The starting design is a 72-residue minibinder directed at a DUF6841 domain-containing protein from Rhodospirillales.

Target sequence: MADEMTAEKAGAFFHTYSEAFAAYDLDRVMDHHDHPLTVVTAAGPQVFPEREQARAFLGAQMEAYRRLGMAWPVPAAAITVAYNHDLVRAEVRWILRSRDGEGIAGWTTIYLLRRAETGWKLAIVVSPEEPQALAALGTPGPASPAV

Starting binder sequence: SSKLKEALEKLKKKFLKQREAFGGGGDYVIFINEEELKEFTKDLSEEEKKEFKELVMNFAEIYYDIIKELRQ

Folding the sequences together gives this model.
């Protein structure tokens, strides 16, 4: 019987997600995502039906973080809503930290997590702040197809 | 207010419990579900509830700023 995702389990999920980005391990980052993956920004939704289609997007996101000098992203705070045993929304405040421990960027991202056979996966990512924050820092990410 | 102090005390207990669960790393913060948030803030005004939620979401930046200054 599947248990609901508690705040602690969400914490564990986002910490391993953070570790994958800190290692710049794209395959581990991709493993945290569902397929199809939907990413929504002010520019609109983008849908990645399969893992390989999401690779370029997530890789570009990772390279934007590398250009910023990110050493690791901290999932600093979250409020979660469990809709049922299989579906959870998480609103997460991220702080990207440099090797010196300085916070170099921050934003809030909203996630819909779905329980799949192999574990919890990010099915929908809503990024209301990240594209603008990256652009202002001179490191635009892949949030828009036109960028 | 004593109601706000009670809500903050519950938040503190949650933070300490989660810090133990996650191994006490210096990068840590607060993960709270909506039912817990409602319970912590049930006796607060609607304005105070909104401010409390904002505190939760921004707590880590304040915490890290303090820790960084204390280490320098």
């Amino acid at each position: 019987m599947a248990d609901e995702m508690t705040a602690e389990k969400a914490g564990a999920f986002f910490h391993t997600y953070s570790e994958a980005f800190a290692a710049y391990d794209l395959d581990r980052v991709m493993d945290h995502h569902d397929h199809p993956l939907t990413v929504v920004t002010a520019a609109g939704p983008q849908v990645f039906p399969e893992r390989e289609q999401a690779r370029a997007f997530l890789g570009a996101q990772m390279e934007a973080y590398r250009r910023l000098g990110m050493a690791w992203p901290v999932p600093a705070a979250a409020i979660t809503v469990a809709y049922n045993h299989d579906l959870v929304r998480a609103e997460v405040r991220w702080i990207l930290r440099s090797r010196d421990g300085e916070g170099i960027a921050g934003w809030t991202t909203i996630y819909l997590l779905r329980r799949a056979e192999t574990g919890w996966k990010l099915a929908i990512v809503v990024s209301p702040e990240e594209p603008q924050a990256l652009a202002a820092l001179g490191t635009p990410g892949p949030a828009s197809p036109a960028v | 207010s004593s109601k706000l102090k009670e809500a903050l005390e519950k938040l503190k207990k949650k933070f300490l419990k989660q810090r133990e669960a996650f191994g006490g790393g210096g990068d840590y913060v607060i993960f709270i579900n909506e039912e817990e948030l409602k319970e912590f803030t049930k006796d607060l005004s609607e304005e105070e509830k909104k401010e409390f939620k904002e505190l939760v979401m921004n707590f880590a930046e304040i915490y890290y700023d303090i820790i960084k200054e204390l280490r320098q």

All structures here are modelled, and every gain, loss or lack of change in binding is computed rather than measured.

Binder residues Ile30, Ile32 and Glu34 form backbone hydrogen bonds along a target strand, at Ala76, Ala78 and Thr80. Binder Phe31 lies between this strand and a target helix, where binder Lys14 and Gln18 engage target Glu8. The binder's last helix covers target Ile79 and Arg93. Each variant is made from, and compared with, the best design so far, called the parent.

## Variant 1: position 57

Isoleucine takes the place of Met57, which spreads over target Ala77 to Ile79 and Glu91 to Arg93. Predicted binding is far weaker, and the complex cannot be modelled reliably. A short, branched side chain probably cannot follow both target segments as flexible methionine does.

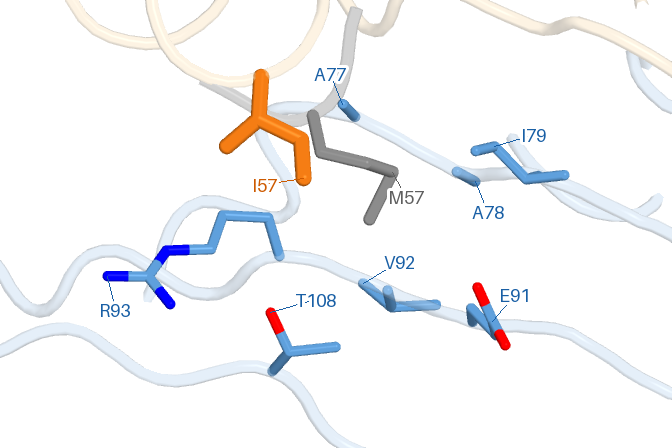
Isoleucine (orange) in place of binder Met57 (gray), with target residues including Ile79 and Arg93 (blue). Dashes in these pictures mark polar contacts in a single prediction; only those that persist from model to model count as bonds in the text.

## Variant 2: position 53

This variant has leucine in place of Lys53, which rests against target Ile79. Predicted affinity falls. Leucine only grazes Ile79, and binder Met57 loses target Ala78. Lysine's reach, and perhaps its charge near target Glu91, may matter more than added hydrophobicity.

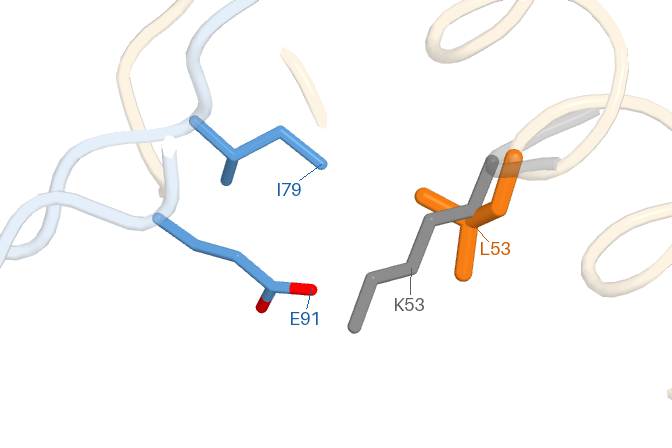
Leucine in place of Lys53, with target Ile79 and Glu91.

## Variant 3: positions 33, 34 and 64

Histidine replaces Asn33, arginine replaces Glu34, and methionine replaces Tyr64. Asn33 brushes target Ala7 and Thr80, Glu34 bonds to target Thr80 and touches Val81, and Tyr64 skims target Arg97. The modelled interaction gets weaker.

His33 gains a hydrogen bond to the target's Ala82 backbone, and the other two positions keep their contacts, but binder Asp27 loses its salt bridge to target Arg97. No single mutation can be blamed.

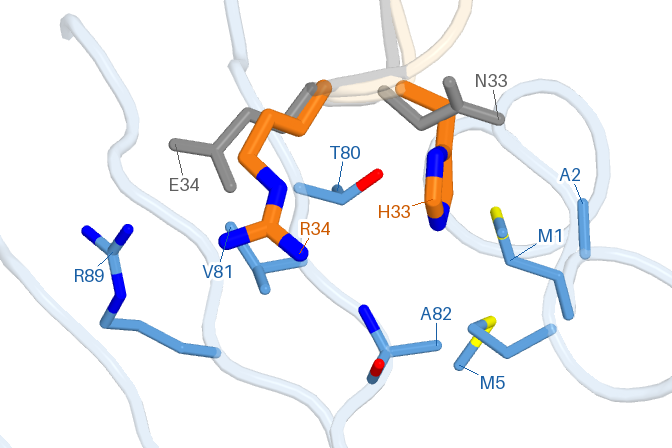
Histidine and arginine in place of Asn33 and Glu34, with target residues including Thr80, Val81 and Ala82.

## Variant 4: position 53

Isoleucine stands in place of Lys53, beside target Ile79. Predicted binding is reduced. Like leucine, it hardly reaches Ile79, and binder Asp27 loses target Val74 and Arg97. Both results suggest that this position prefers a long, charged side chain.

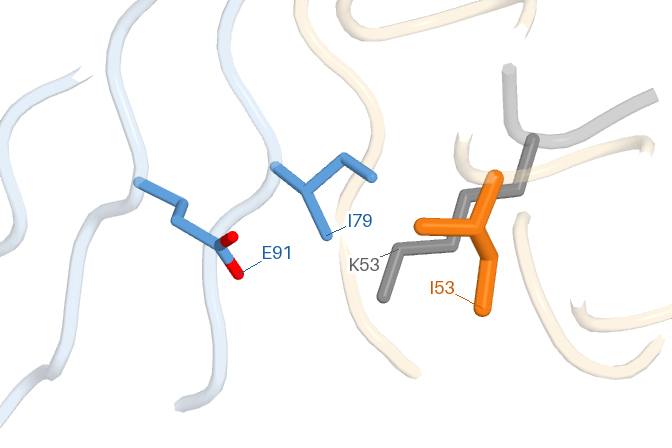
Isoleucine in place of Lys53, with target Ile79 and Glu91.

## Variant 5: position 22

Asparagine replaces Phe22, whose ring lies on target Gly11. The mutation is expected to hurt. Asn22 makes no lasting contact with the target. Glycine leaves an exposed patch on the helix, which a broad ring probably covers better than a small amide.

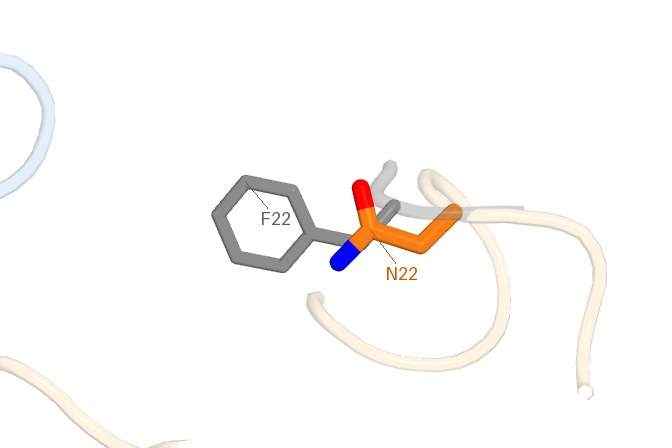
Asparagine in place of Phe22, with the old binder superimposed on the new pose.

## Variant 6: position 31

Leucine takes the place of Phe31, which contacts target Ala7, Ala10, Gly11, Phe14, Pro75 and Ala78. Predicted binding is weaker. Leu31 retains only Ala7 and Gly11, and binder Phe22 slips off Gly11. The hollow between helix and strand seems to need the larger ring.

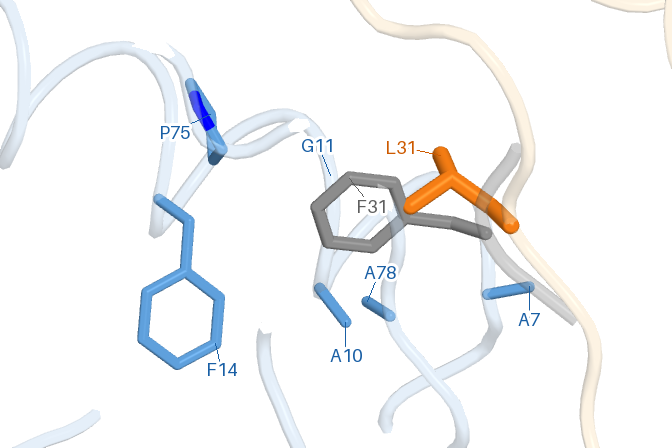
Leucine in place of Phe31, with target residues including Gly11, Phe14 and Pro75.

## Variant 7: positions 27, 28 and 33

Methionine replaces Asp27, glutamine replaces Tyr28, and leucine replaces Asn33. Asp27 hydrogen-bonds to target Trp72, touches Val74 and pairs with Arg97, whereas Tyr28 and Asn33 make little or no contact. Predicted binding is essentially unchanged.

Met27 lies against target Val74 and Arg97, Gln28 grazes target Ala76, and Leu33 meets target Thr6 and Ala7. These gains may offset the lost polar bonds and binder Phe31's withdrawal from target Ala10 and Phe14.

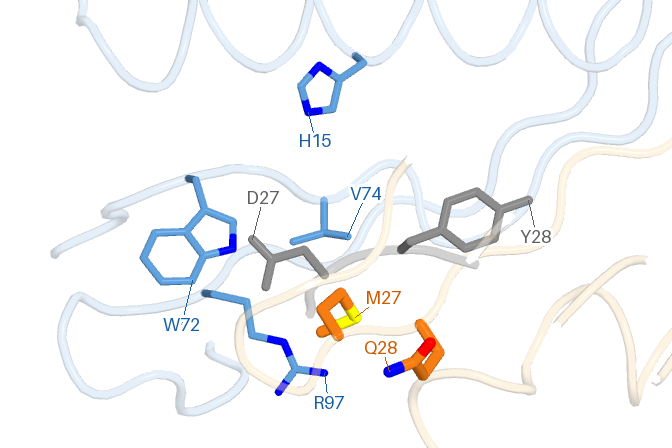
Methionine and glutamine in place of Asp27 and Tyr28, with target Trp72, Val74 and Arg97.

## Variant 8: positions 33 and 34

Threonine replaces Asn33, which skims target Ala7 and Thr80, and glutamine replaces Glu34, which sits on target Thr80 and Val81. Predicted affinity rises, and this variant becomes the parent.

Thr33 settles against Ala7, Gln34 preserves the old contacts, and binder Val56 reaches target Ile79. Threonine's suitability for strands may help, as may the removal of a charge, but the two effects cannot be separated. The salt bridges to target Arg93 and Arg97 disappear, as does binder Met57's contact with target Ala78, so their loss alone is unlikely to explain earlier declines.

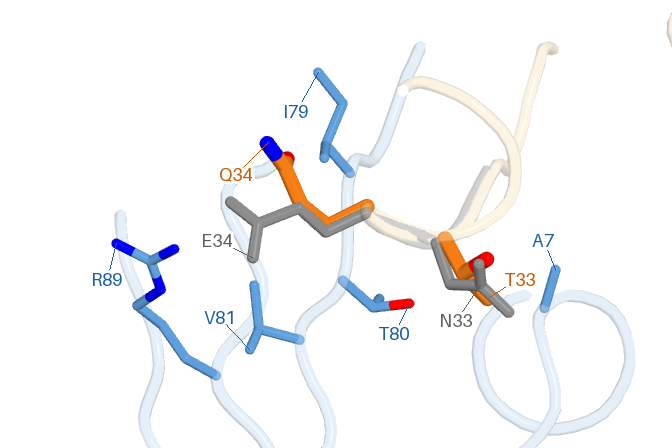
Threonine and glutamine in place of Asn33 and Glu34, with target residues including Ala7, Thr80 and Val81.

## Variant 9: positions 22, 30 and 32

Methionine replaces Phe22, leucine replaces Ile30, and glutamate replaces Ile32. Phe22 covers target Gly11, while both isoleucines pair with the target strand and Ile32 also touches target Ile79. Predicted binding is much weaker, with no dependable placement of the binder. A charge beside hydrophobic Ile79 is a plausible cause, though the other mutations may contribute.

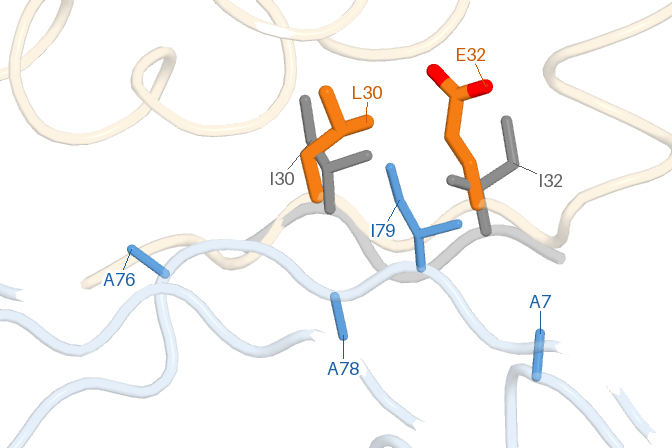
Leucine and glutamate in place of Ile30 and Ile32, with target Ala76, Ala78 and Ile79.

## Variant 10: positions 25, 32 and 70

Phenylalanine replaces Gly25, leucine replaces Ile32, and valine replaces Leu70. Only Ile32 consistently engages the target, at Ala78, Ile79 and Thr80. The modelled interaction gets stronger, and all three mutations are carried forward.

Phe25 lies against target His15 and Pro75, Leu32 keeps the old contacts, and Val70 makes none. Binder Met57 gains target Ala77, while Lys53 and Val56 leave target Ile79. The surface buried by the new ring is a likely contributor, although it is not tested alone.

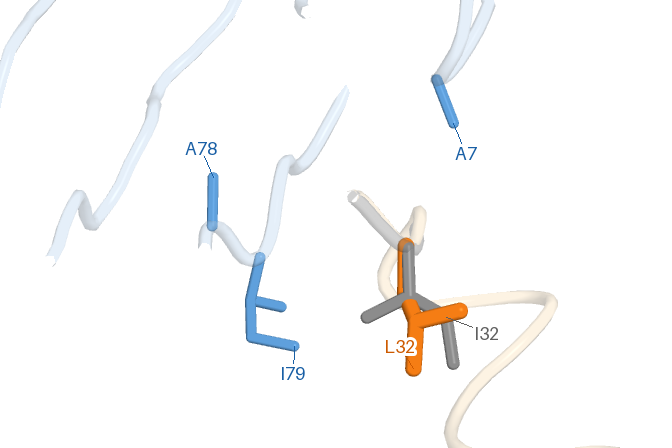
Leucine in place of Ile32, with target Ala7, Ala78 and Ile79.

## Variant 11: position 64

Aspartate takes the place of Tyr64, which in this parent leans on target Arg97 and hydrogen-bonds to the target's Gly101 backbone. Predicted binding is improved, making this the new parent.

Asp64 has no stable target contact. Elsewhere, binder Gln18 regains target Glu8, Phe25 extends to target Gly11, and Lys53 returns to target Ile79, while binder Leu32, Ala60 and Glu61 lose contacts. Removing the ring may let the binder settle differently, but the contacts give no direct explanation.

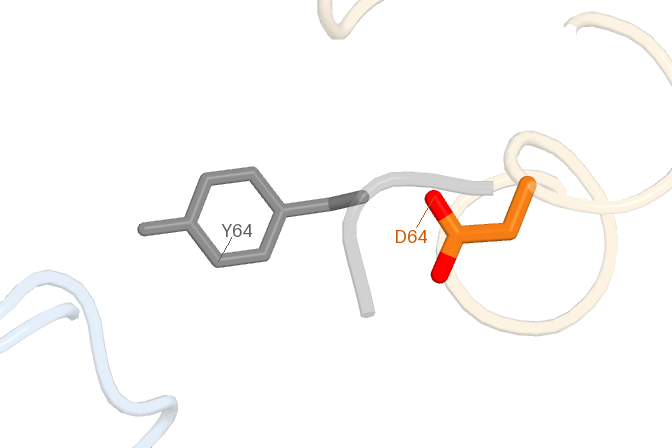
Aspartate in place of Tyr64, with the old binder superimposed on the new pose.

## Variant 12: position 54

Lysine replaces Glu54, which does not engage the target. Predicted affinity stays about level, and the parent is kept. Lys54 also stays clear of the target, probably explaining why the charge reversal is tolerated.

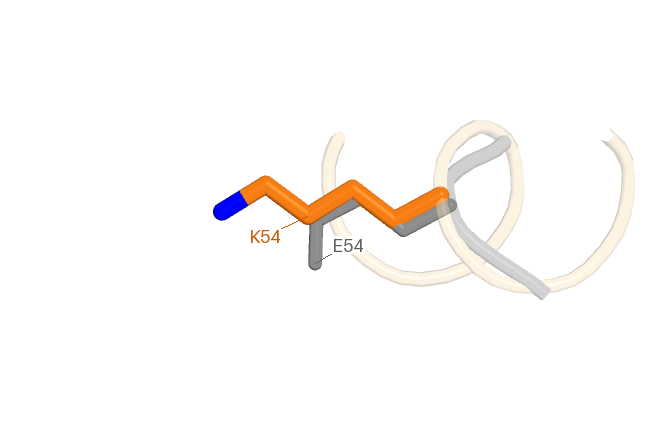
Lysine in place of Glu54, with no target residue close enough to draw.

## Variant 13: position 65

Glutamate stands in place of Asp65, which lacks a persistent target contact. The mutation is expected neither to help nor to hurt, and is not retained. The longer side chain keeps the same charge and finds no target partner.

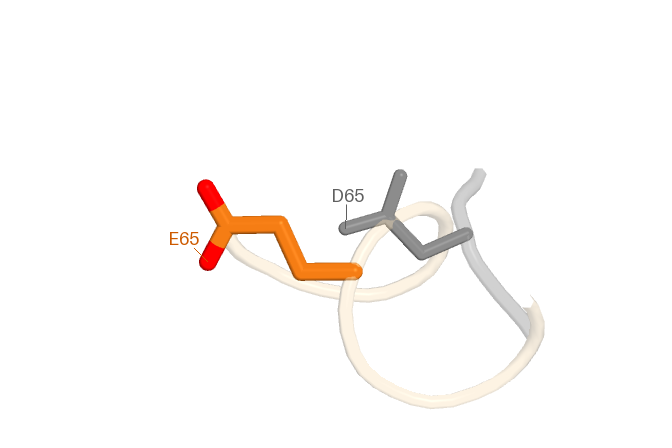
Glutamate in place of Asp65, with no target residue close enough to draw.

## Variant 14: positions 18 and 36

Aspartate replaces Gln18, which hydrogen-bonds to target Glu8, and arginine replaces Glu36, which grazes target Ala7. Predicted affinity falls sharply, and the binder's position becomes uncertain. Repulsion between Asp18 and Glu8 is a likely cause, though Arg36 cannot be excluded.

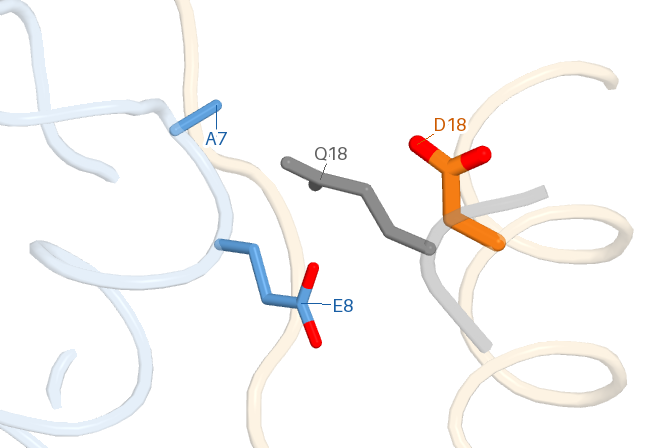
Aspartate in place of Gln18, with target Ala7 and Glu8.

## Variant 15: positions 28, 32 and 34

Valine replaces Tyr28, which now rests on target Trp72. Isoleucine replaces Leu32 and phenylalanine replaces Gln34, both backbone partners of the target strand. Predicted binding is reduced.

The strand pairing survives, Ile32 touches target Ile79, and binder Asp27 recovers its original contacts. However, Val28 only brushes target Val74 and Ala76, and binder Phe25 leaves target Gly11 and Pro75. The lost aromatic contacts may outweigh the gains.

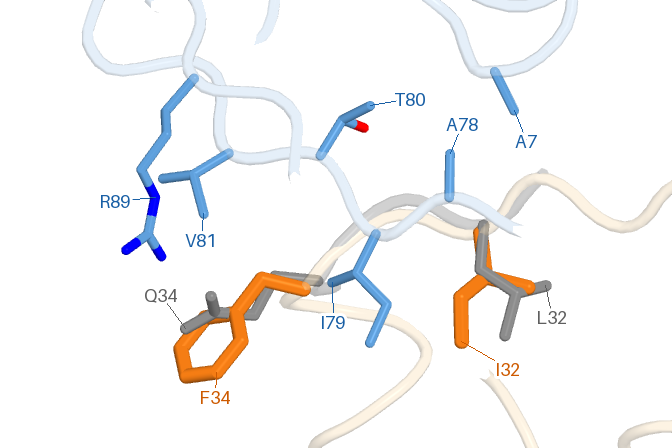
Isoleucine and phenylalanine in place of Leu32 and Gln34, with target residues including Ile79, Thr80 and Val81.

## Variant 16: positions 36 and 37

Phenylalanine replaces Glu36, which skims target Ala7, and glutamine replaces Leu37, which presses against target Ile79. The modelled interaction gets far weaker, and no trustworthy complex emerges. A polar amide may suit Ile79 poorly, but the bulky ring could also be responsible.

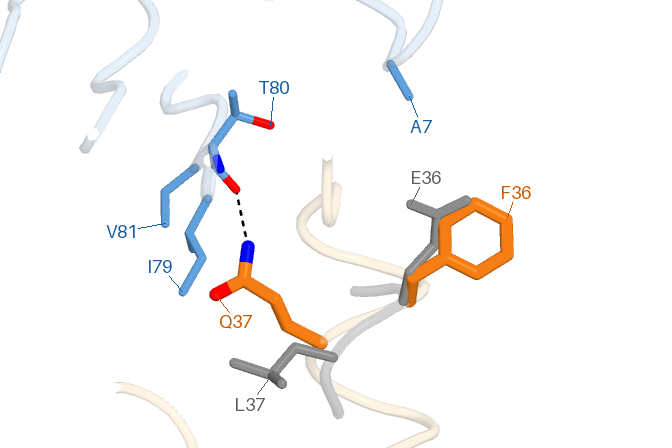
Phenylalanine and glutamine in place of Glu36 and Leu37, with target residues including Ala7 and Ile79.

## The final design and what the target wants

Variant 11 is the best design, with a confidently modelled interface and far stronger predicted binding than the start. It carries Phe25, Leu32, Thr33, Gln34, Asp64 and Val70.

Final binder sequence: SSKLKEALEKLKKKFLKQREAFGGFGDYVIFLTQEELKEFTKDLSEEEKKEFKELVMNFAEIYDDIIKEVRQ

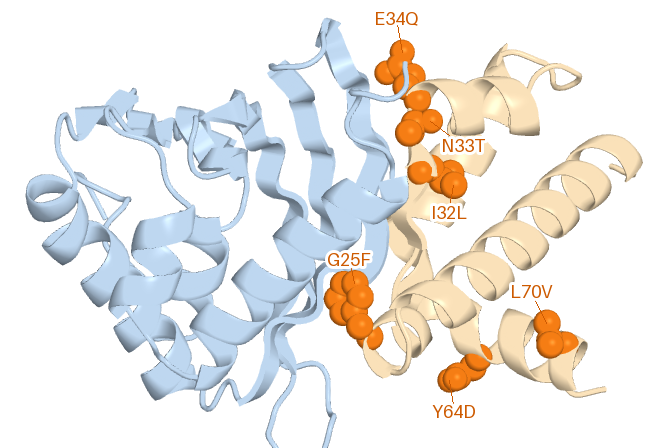
The final complex, with the target pale blue, the binder pale orange and the changed side chains as orange spheres.

The predictions favor a binder whose residues 30 to 34 pair with target Ala76, Ala78 and Thr80. Aromatic rings suit the neighboring surface: Phe31 between helix and strand, Phe22 over target Gly11 and, on evidence from combined mutations, Phe25 by target His15 and Pro75 and Tyr28 on target Trp72. Threonine and glutamine do well together at binder positions 33 and 34.

Around target Ile79, the models favor flexible Met57, hydrophobic residues at 32 and 37, and Lys53, which in the final design also forms a salt bridge with target Glu91. Binder Lys14 and Gln18 complement target Glu8. Position 64 does better with aspartate than tyrosine, while 54 and 65 tolerate the changes tried.

The predictions argue against shrinking Phe22 or Phe31 and against short, branched replacements for Lys53 or Met57. Less certainly, they also disfavor acidic residues at 18 or 32 and a polar residue at 37.